Side-chain swaps in a minibinder for a Rhizobium DUF982 domain-containing protein

Target sequence: MIRPPRHPTTIPSALSEIRIIFEEACERRGIVQTSSTADELAKPMLDGYASGLRDRQAFYVLADIYP

Starting binder, 94 residues: SLSKKEKNKIIKDALKSLLEEAEENGFLDISFKEAVKKSKEKGKLKKRAVNIKKKALKLVKVAEKEELSEETKELLRNIKFLISILGVVLSYFQ

This is the structural model for those sequences.
Amino acid sequence: MIRPPRHPTTIPSALSEIRIIFEEACERRGIVQTSSTADELAKPMLDGYASGLRDRQAFYVLADIYP
Amino acid sequence: SLSKKEKNKIIKDALKSLLEEAEENGFLDISFKEAVKKSKEKGKLKKRAVNIKKKALKLVKVAEKEELSEETKELLRNIKFLISILGVVLSYFQ
């Protein structure tokens, strides 16, 4: 199933792809997005992107194994 | 008593204002980790991140109780992500 792209109003497009993967992972794993557990999940994803990671599948792997 | 339309507008404007505050402080920049490491005013920057995160958490609780337009719902998703970004940002001050 392909979801339509979201149209962020103020979030830069560079972050919106990560947001979508992160949101889907939180929902799938039952993680409250505003919780400290969600922060522990977001960190490797945001660190990875800042280090040049661009592979979509890699972000899905990170979102499954962390925390 | 406020109508659904009036409540939605108040919440929408508050969400927009908070995203703008975060953007003005550079918290929507994915390279923020390096900026924190190089900053000579880490205490001030930390306090701004804490303050914005507190406001965002309160606004999410208020907004989730209301029936919102699709535009406002998208802003709410952006604010929820901002809360996560700020959690990561705050971890860089440890």

The site is largely helical. Its nonpolar surface includes target I11, L15, I18, F22 and L46, accompanied by the charged R19, D39, K43 and D47. The starting binder meets it mainly through helix 4, where F81, S84, I85 and V88 supply packing and E74, N78 and Y92 make polar contacts. All structures and binding effects described here are computed, not measured. Each candidate carries swaps in the binder and is compared with the incumbent, the best design so far.

1. R77->I + K80->L has a negative predicted effect. On helix 4, I77 replaces a like-charge approach to target R19 with packing, and L80 rests against target Q33, which the lysine only grazes. Binder F32 also gains contact with target L46. However, target R19 loses its salt bridge to binder E74 and its hydrogen bond to binder N78, which may outweigh the added packing.

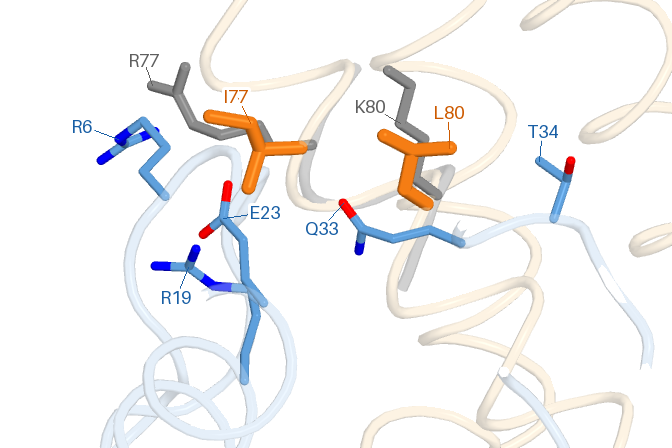
R77->I + K80->L near target R19, E23 and Q33, with old side chains gray, new ones orange and target residues blue. These views use one predicted model apiece and draw its polar contacts as dashes; the text counts only contacts that most of the models share.

2. For L19->A + L57->N, the predicted effect is negative. Binder L19, on helix 1, has no stable target contact, and L57, on helix 3, only brushes target T34. The candidate cannot be placed reliably on the target, so contacts offer no explanation; the leucines may support the binder's own fold.

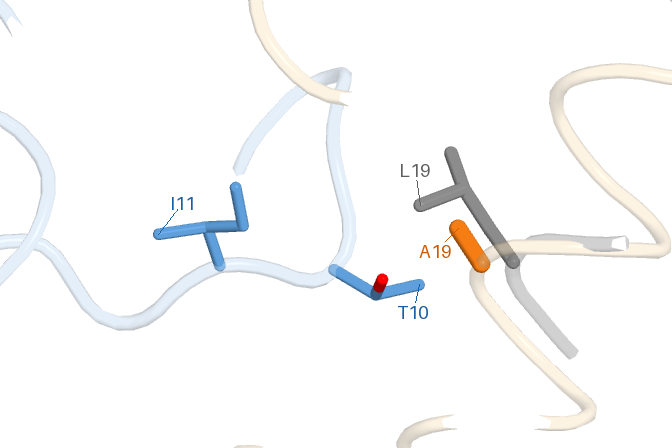
L19->A beside target T10 and I11.

3. L19->W + F81->Q has a strongly negative predicted effect. In the incumbent, F81 lies against target L15, I18, R19 and F22. A polar glutamine probably suits this mostly hydrophobic patch poorly, although the bulky tryptophan may contribute. No dependable binding geometry emerges.

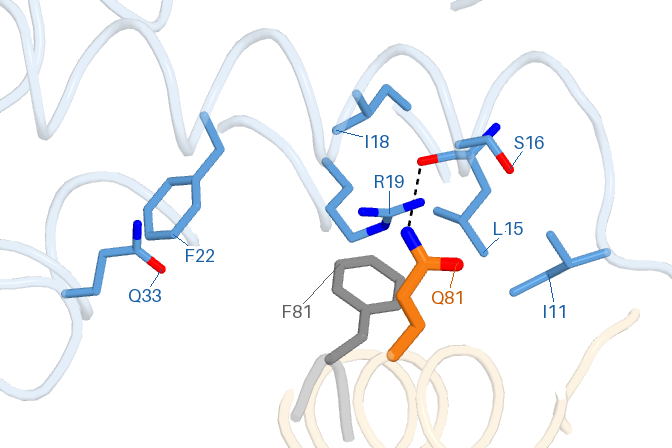
F81->Q among target L15, I18, R19 and F22.

4. With L28->Q + R77->Y, the predicted effect is strongly negative. Binder loop residue L28 originally skims target I11, P12 and L15, and the candidate's placement is uncertain. Removing the positive charge beside target R19 again brings no net benefit, though the accompanying swap could mask one.

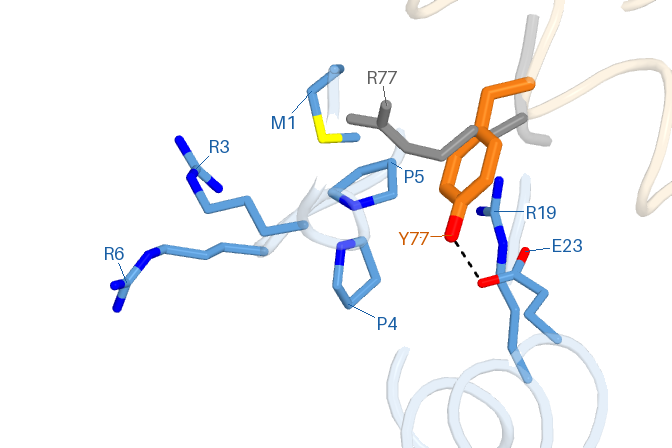
R77->Y near target R6, R19 and E23.

5. The pair L57->S + Y92->H gives a strongly negative predicted effect. On helix 4, the incumbent's Y92 hydrogen-bonds to target D47. The shorter histidine may not reach that carboxylate, and serine removes hydrophobic bulk from helix 3, but the modelled complex is too uncertain to test either idea.

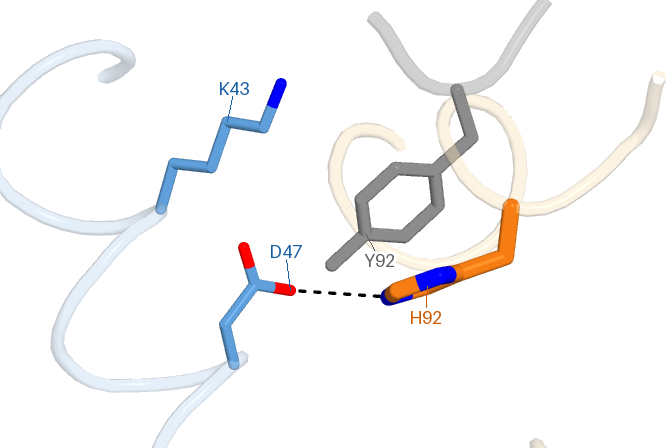
Y92->H beside target K43 and D47.

6. G87->P + Y92->W is negative in its predicted effect. Binder G87 makes only glancing contact with target D39, but a proline here is liable to distort helix 4. Tryptophan also lacks the hydroxyl that tyrosine offers target D47. Either could explain why the candidate finds no clear placement.

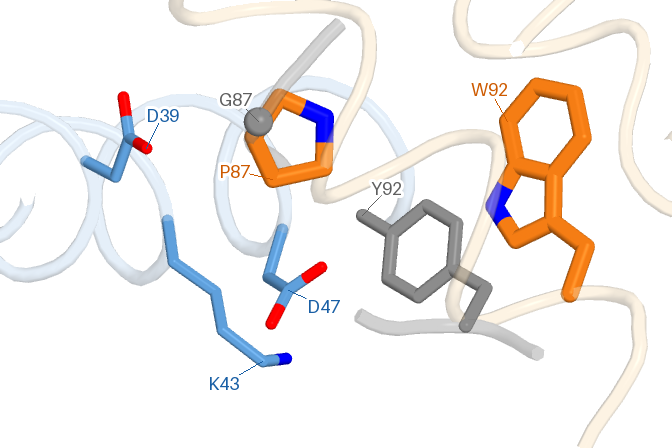
G87->P + Y92->W with target D39, K43 and D47.

7. Combining L19->F + Y92->V produces a strongly negative predicted effect. Valine's side chain cannot hydrogen-bond to target D47, and phenylalanine may crowd the binder around helix 1. Without a trustworthy complex, both remain inferences.

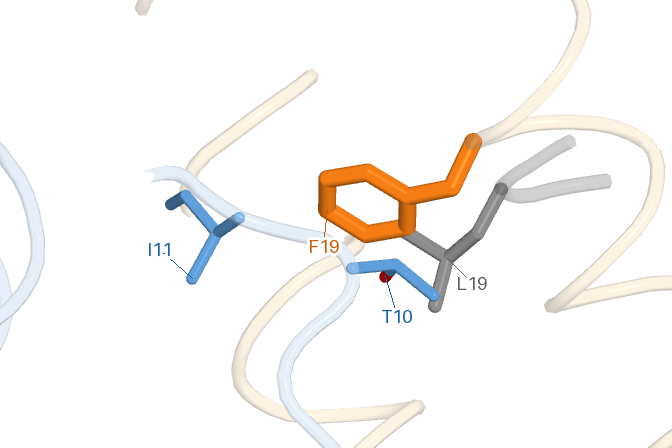
L19->F beside target T10 and I11.

8. For K33->E + L57->K, the predicted effect is negative. Binder K33, on helix 2, lies at the edge of contact with target D47, so glutamate could introduce repulsion. The other swap puts a charge in place of a hydrophobic side chain. How this candidate sits is unresolved, and the starting design remains the incumbent.

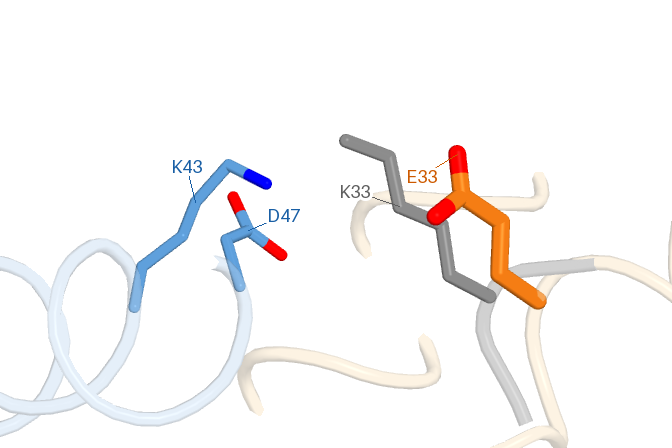
K33->E near target K43 and D47.

9. S17->D + S84->A has a strongly positive predicted effect. Binder position 17, on helix 1, has no lasting target contact before or after, while position 84 stays against target F22. Alanine favors helices and presents a methyl group to that ring without burying a hydroxyl. This is a plausible explanation, but neither swap is tested alone. Both carry forward in the new incumbent.

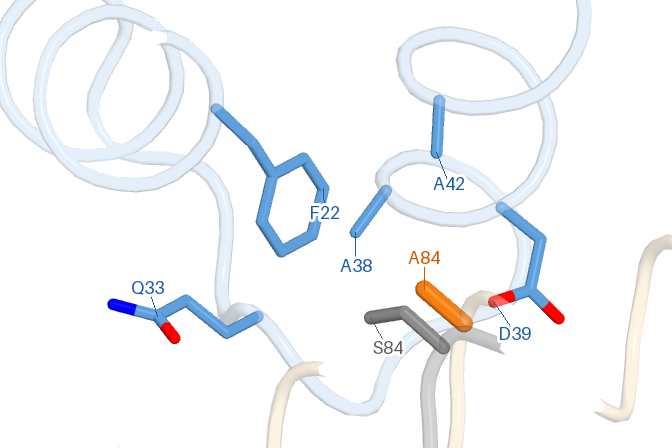
S84->A with target F22, A38 and A42.

10. With E20->R + E74->A, the predicted effect is strongly negative. Binder position 20, on helix 1, keeps its contact with target P8, but A74 gives up the salt bridge to target R19, a likely cost. Elsewhere, binder I30 exchanges target R54 for L15, and binder I85 loses target L46.

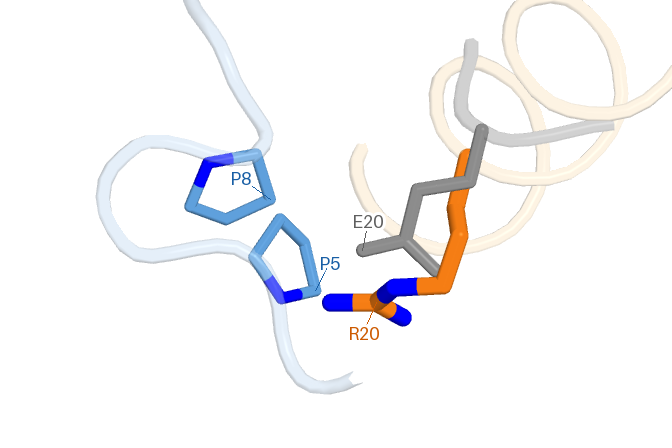
E20->R near target P5 and P8.

11. F32->Y + K33->E yields a strongly negative predicted effect. On helix 2, F32 packs against target Y49 and A50, whereas Y32 merely grazes target L46. Binder K33 lightly touches target A50, while E33 brings a like charge near target D47. Lost packing and repulsion probably both matter. Binder F81 gains target I11, but binder I30 and I85 lose target R54 and L46, respectively.

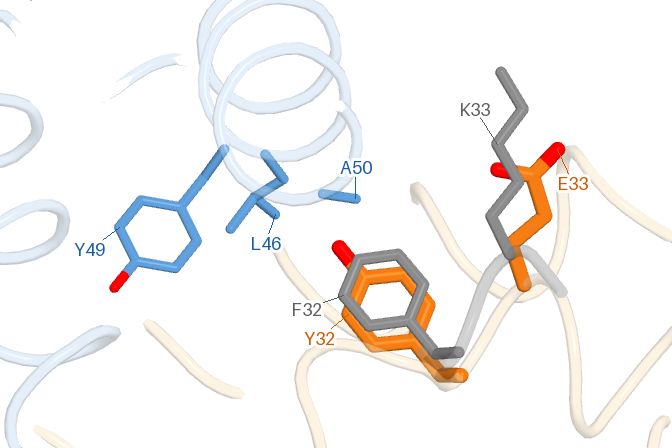
F32->Y + K33->E with target L46, Y49 and A50.

12. For F81->Y + S91->G, the predicted effect is strongly negative. Tyrosine adds a hydroxyl to the ring nestled among target L15, I18, R19, F22 and L46. Glycine removes the side chain that hydrogen-bonds to target K43 and may loosen helix 4. Either might account for the lack of a well-defined complex.

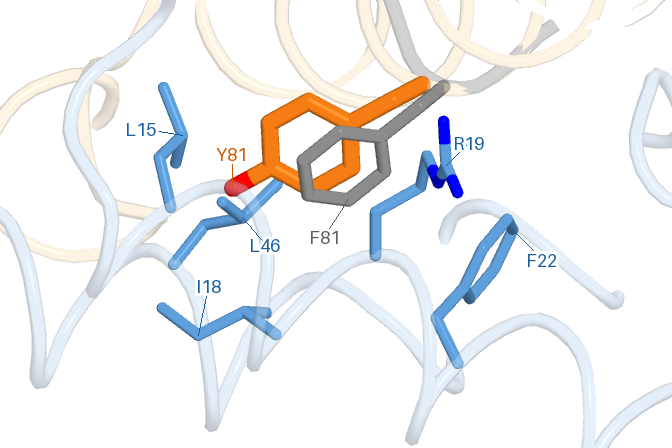
F81->Y, overlaid on the incumbent's pose, among target L15, I18, R19, F22 and L46.

13. I30->L + S91->I has a positive predicted effect. In the binder's loop, position 30 retains target Y49 and trades target R54 for L15. Binder I91 replaces the hydrogen bond to target K43 with packing, presumably along the lysine's hydrocarbon stem. Binder Y92 now leans on that lysine too, and binder K33 forms a salt bridge with target D47, although binder I85 loses target L46. This candidate becomes the incumbent.

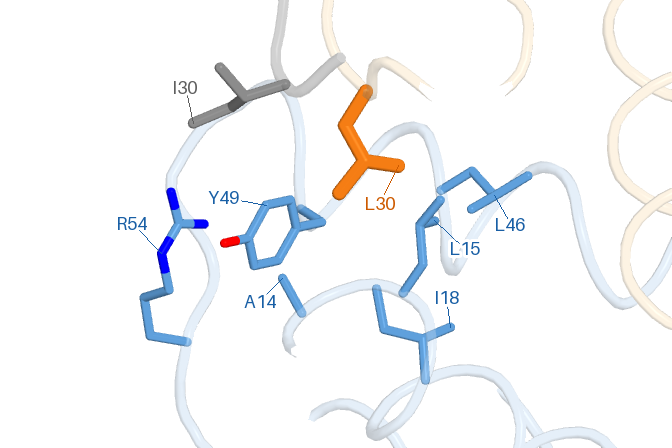
I30->L with target L15, Y49 and R54.

14. L30->Y + I83->V gives a negative predicted effect. Binder Y30 still meets target L15 and Y49, and V83, on helix 4, still meets target T34. The unchanged partners leave the result unexplained, though the larger ring or smaller valine may fit less well.

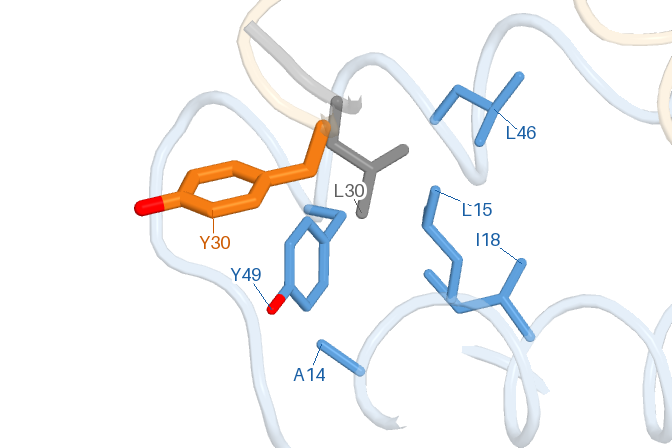
L30->Y with target L15, I18 and Y49.

15. With L57->V + N78->H, the predicted effect is strongly negative. The incumbent's L57 packs against target T34, a contact the shorter valine loses. Binder H78 stays against target I11 but lacks asparagine's hydrogen bond to target R19. Both losses may contribute.

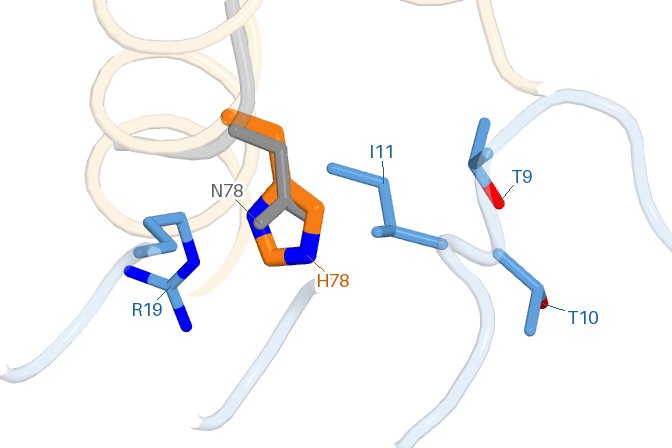
N78->H near target I11 and R19.

16. L30->I + E34->K is roughly neutral in its predicted effect. Binder I30 keeps target L15 and Y49, and position 34, on helix 2, has no consistent target contact with either charge. Restoring isoleucine at little apparent cost suggests, without proving, that S91->I drives the gain in candidate 13. The incumbent stays.

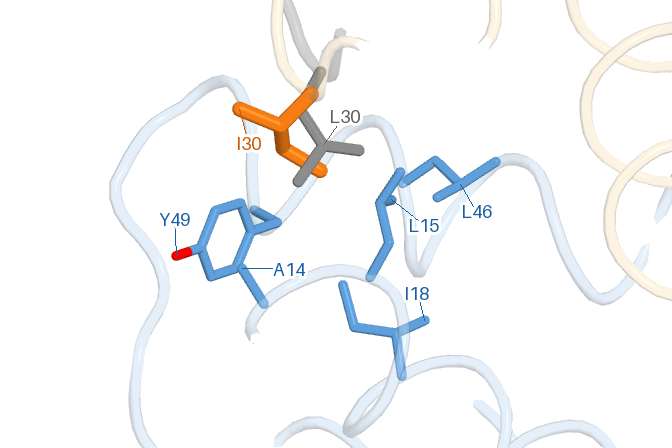
L30->I with target L15, I18 and Y49.

17. N78->Q + F81->L has a strongly negative predicted effect. Glutamine's extra length may misplace the amide that bonds to target R19, and leucine offers less surface than phenylalanine to target L15, I18 and F22. The candidate has no reliable placement against which to check these readings.

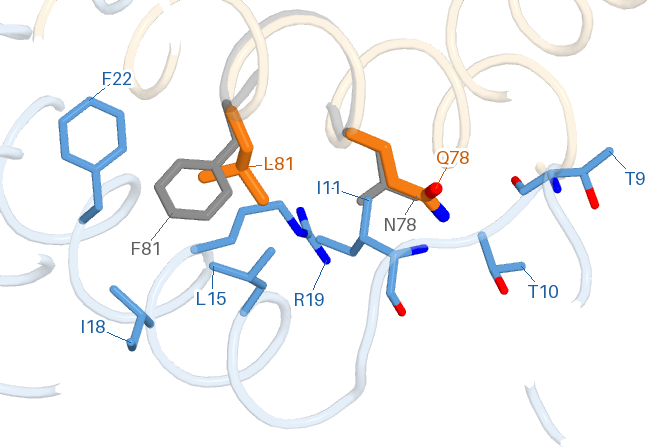
N78->Q + F81->L, overlaid on the incumbent's pose, with target I11, L15, R19 and F22.

The best design overall is candidate 13, which carries S17->D + I30->L + S84->A + S91->I. Relative to the start, the predicted effect is strongly positive, and the interface is modelled with confidence.

Final binder sequence: SLSKKEKNKIIKDALKDLLEEAEENGFLDLSFKEAVKKSKEKGKLKKRAVNIKKKALKLVKVAEKEELSEETKELLRNIKFLIAILGVVLIYFQ

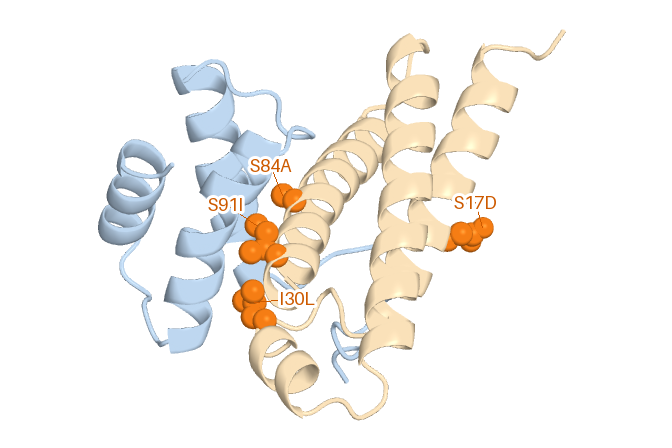
The final complex, with the target pale blue, the binder pale orange and side chains that differ from the start as orange spheres.

Against this target, the predictions favor a binder helix with a closely fitted nonpolar face: phenylalanine at 81 against target L15, I18, R19 and F22, alanine at 84 against target F22, valine at 88 against target A42, K43 and L46, and isoleucine at 91 against target K43. Leucine or isoleucine at binder position 30 covers target L15 and Y49, while binder L57 and I83 cover target T34. Around this packing, the favored design matches the target's charges: binder E74 and N78 engage target R19, binder K53 pairs with target D39, and binder K33 and Y92 engage target D47.

The predictions disfavor candidates that replace binder F81, Y92 or L57, break the polar contacts to target R19, put an acid near target D47, or introduce proline or glycine into helix 4. Those replacing binder L19 also fare poorly, despite its lack of a stable target contact. Because every swap is tested with a partner, these preferences for individual positions remain inferences.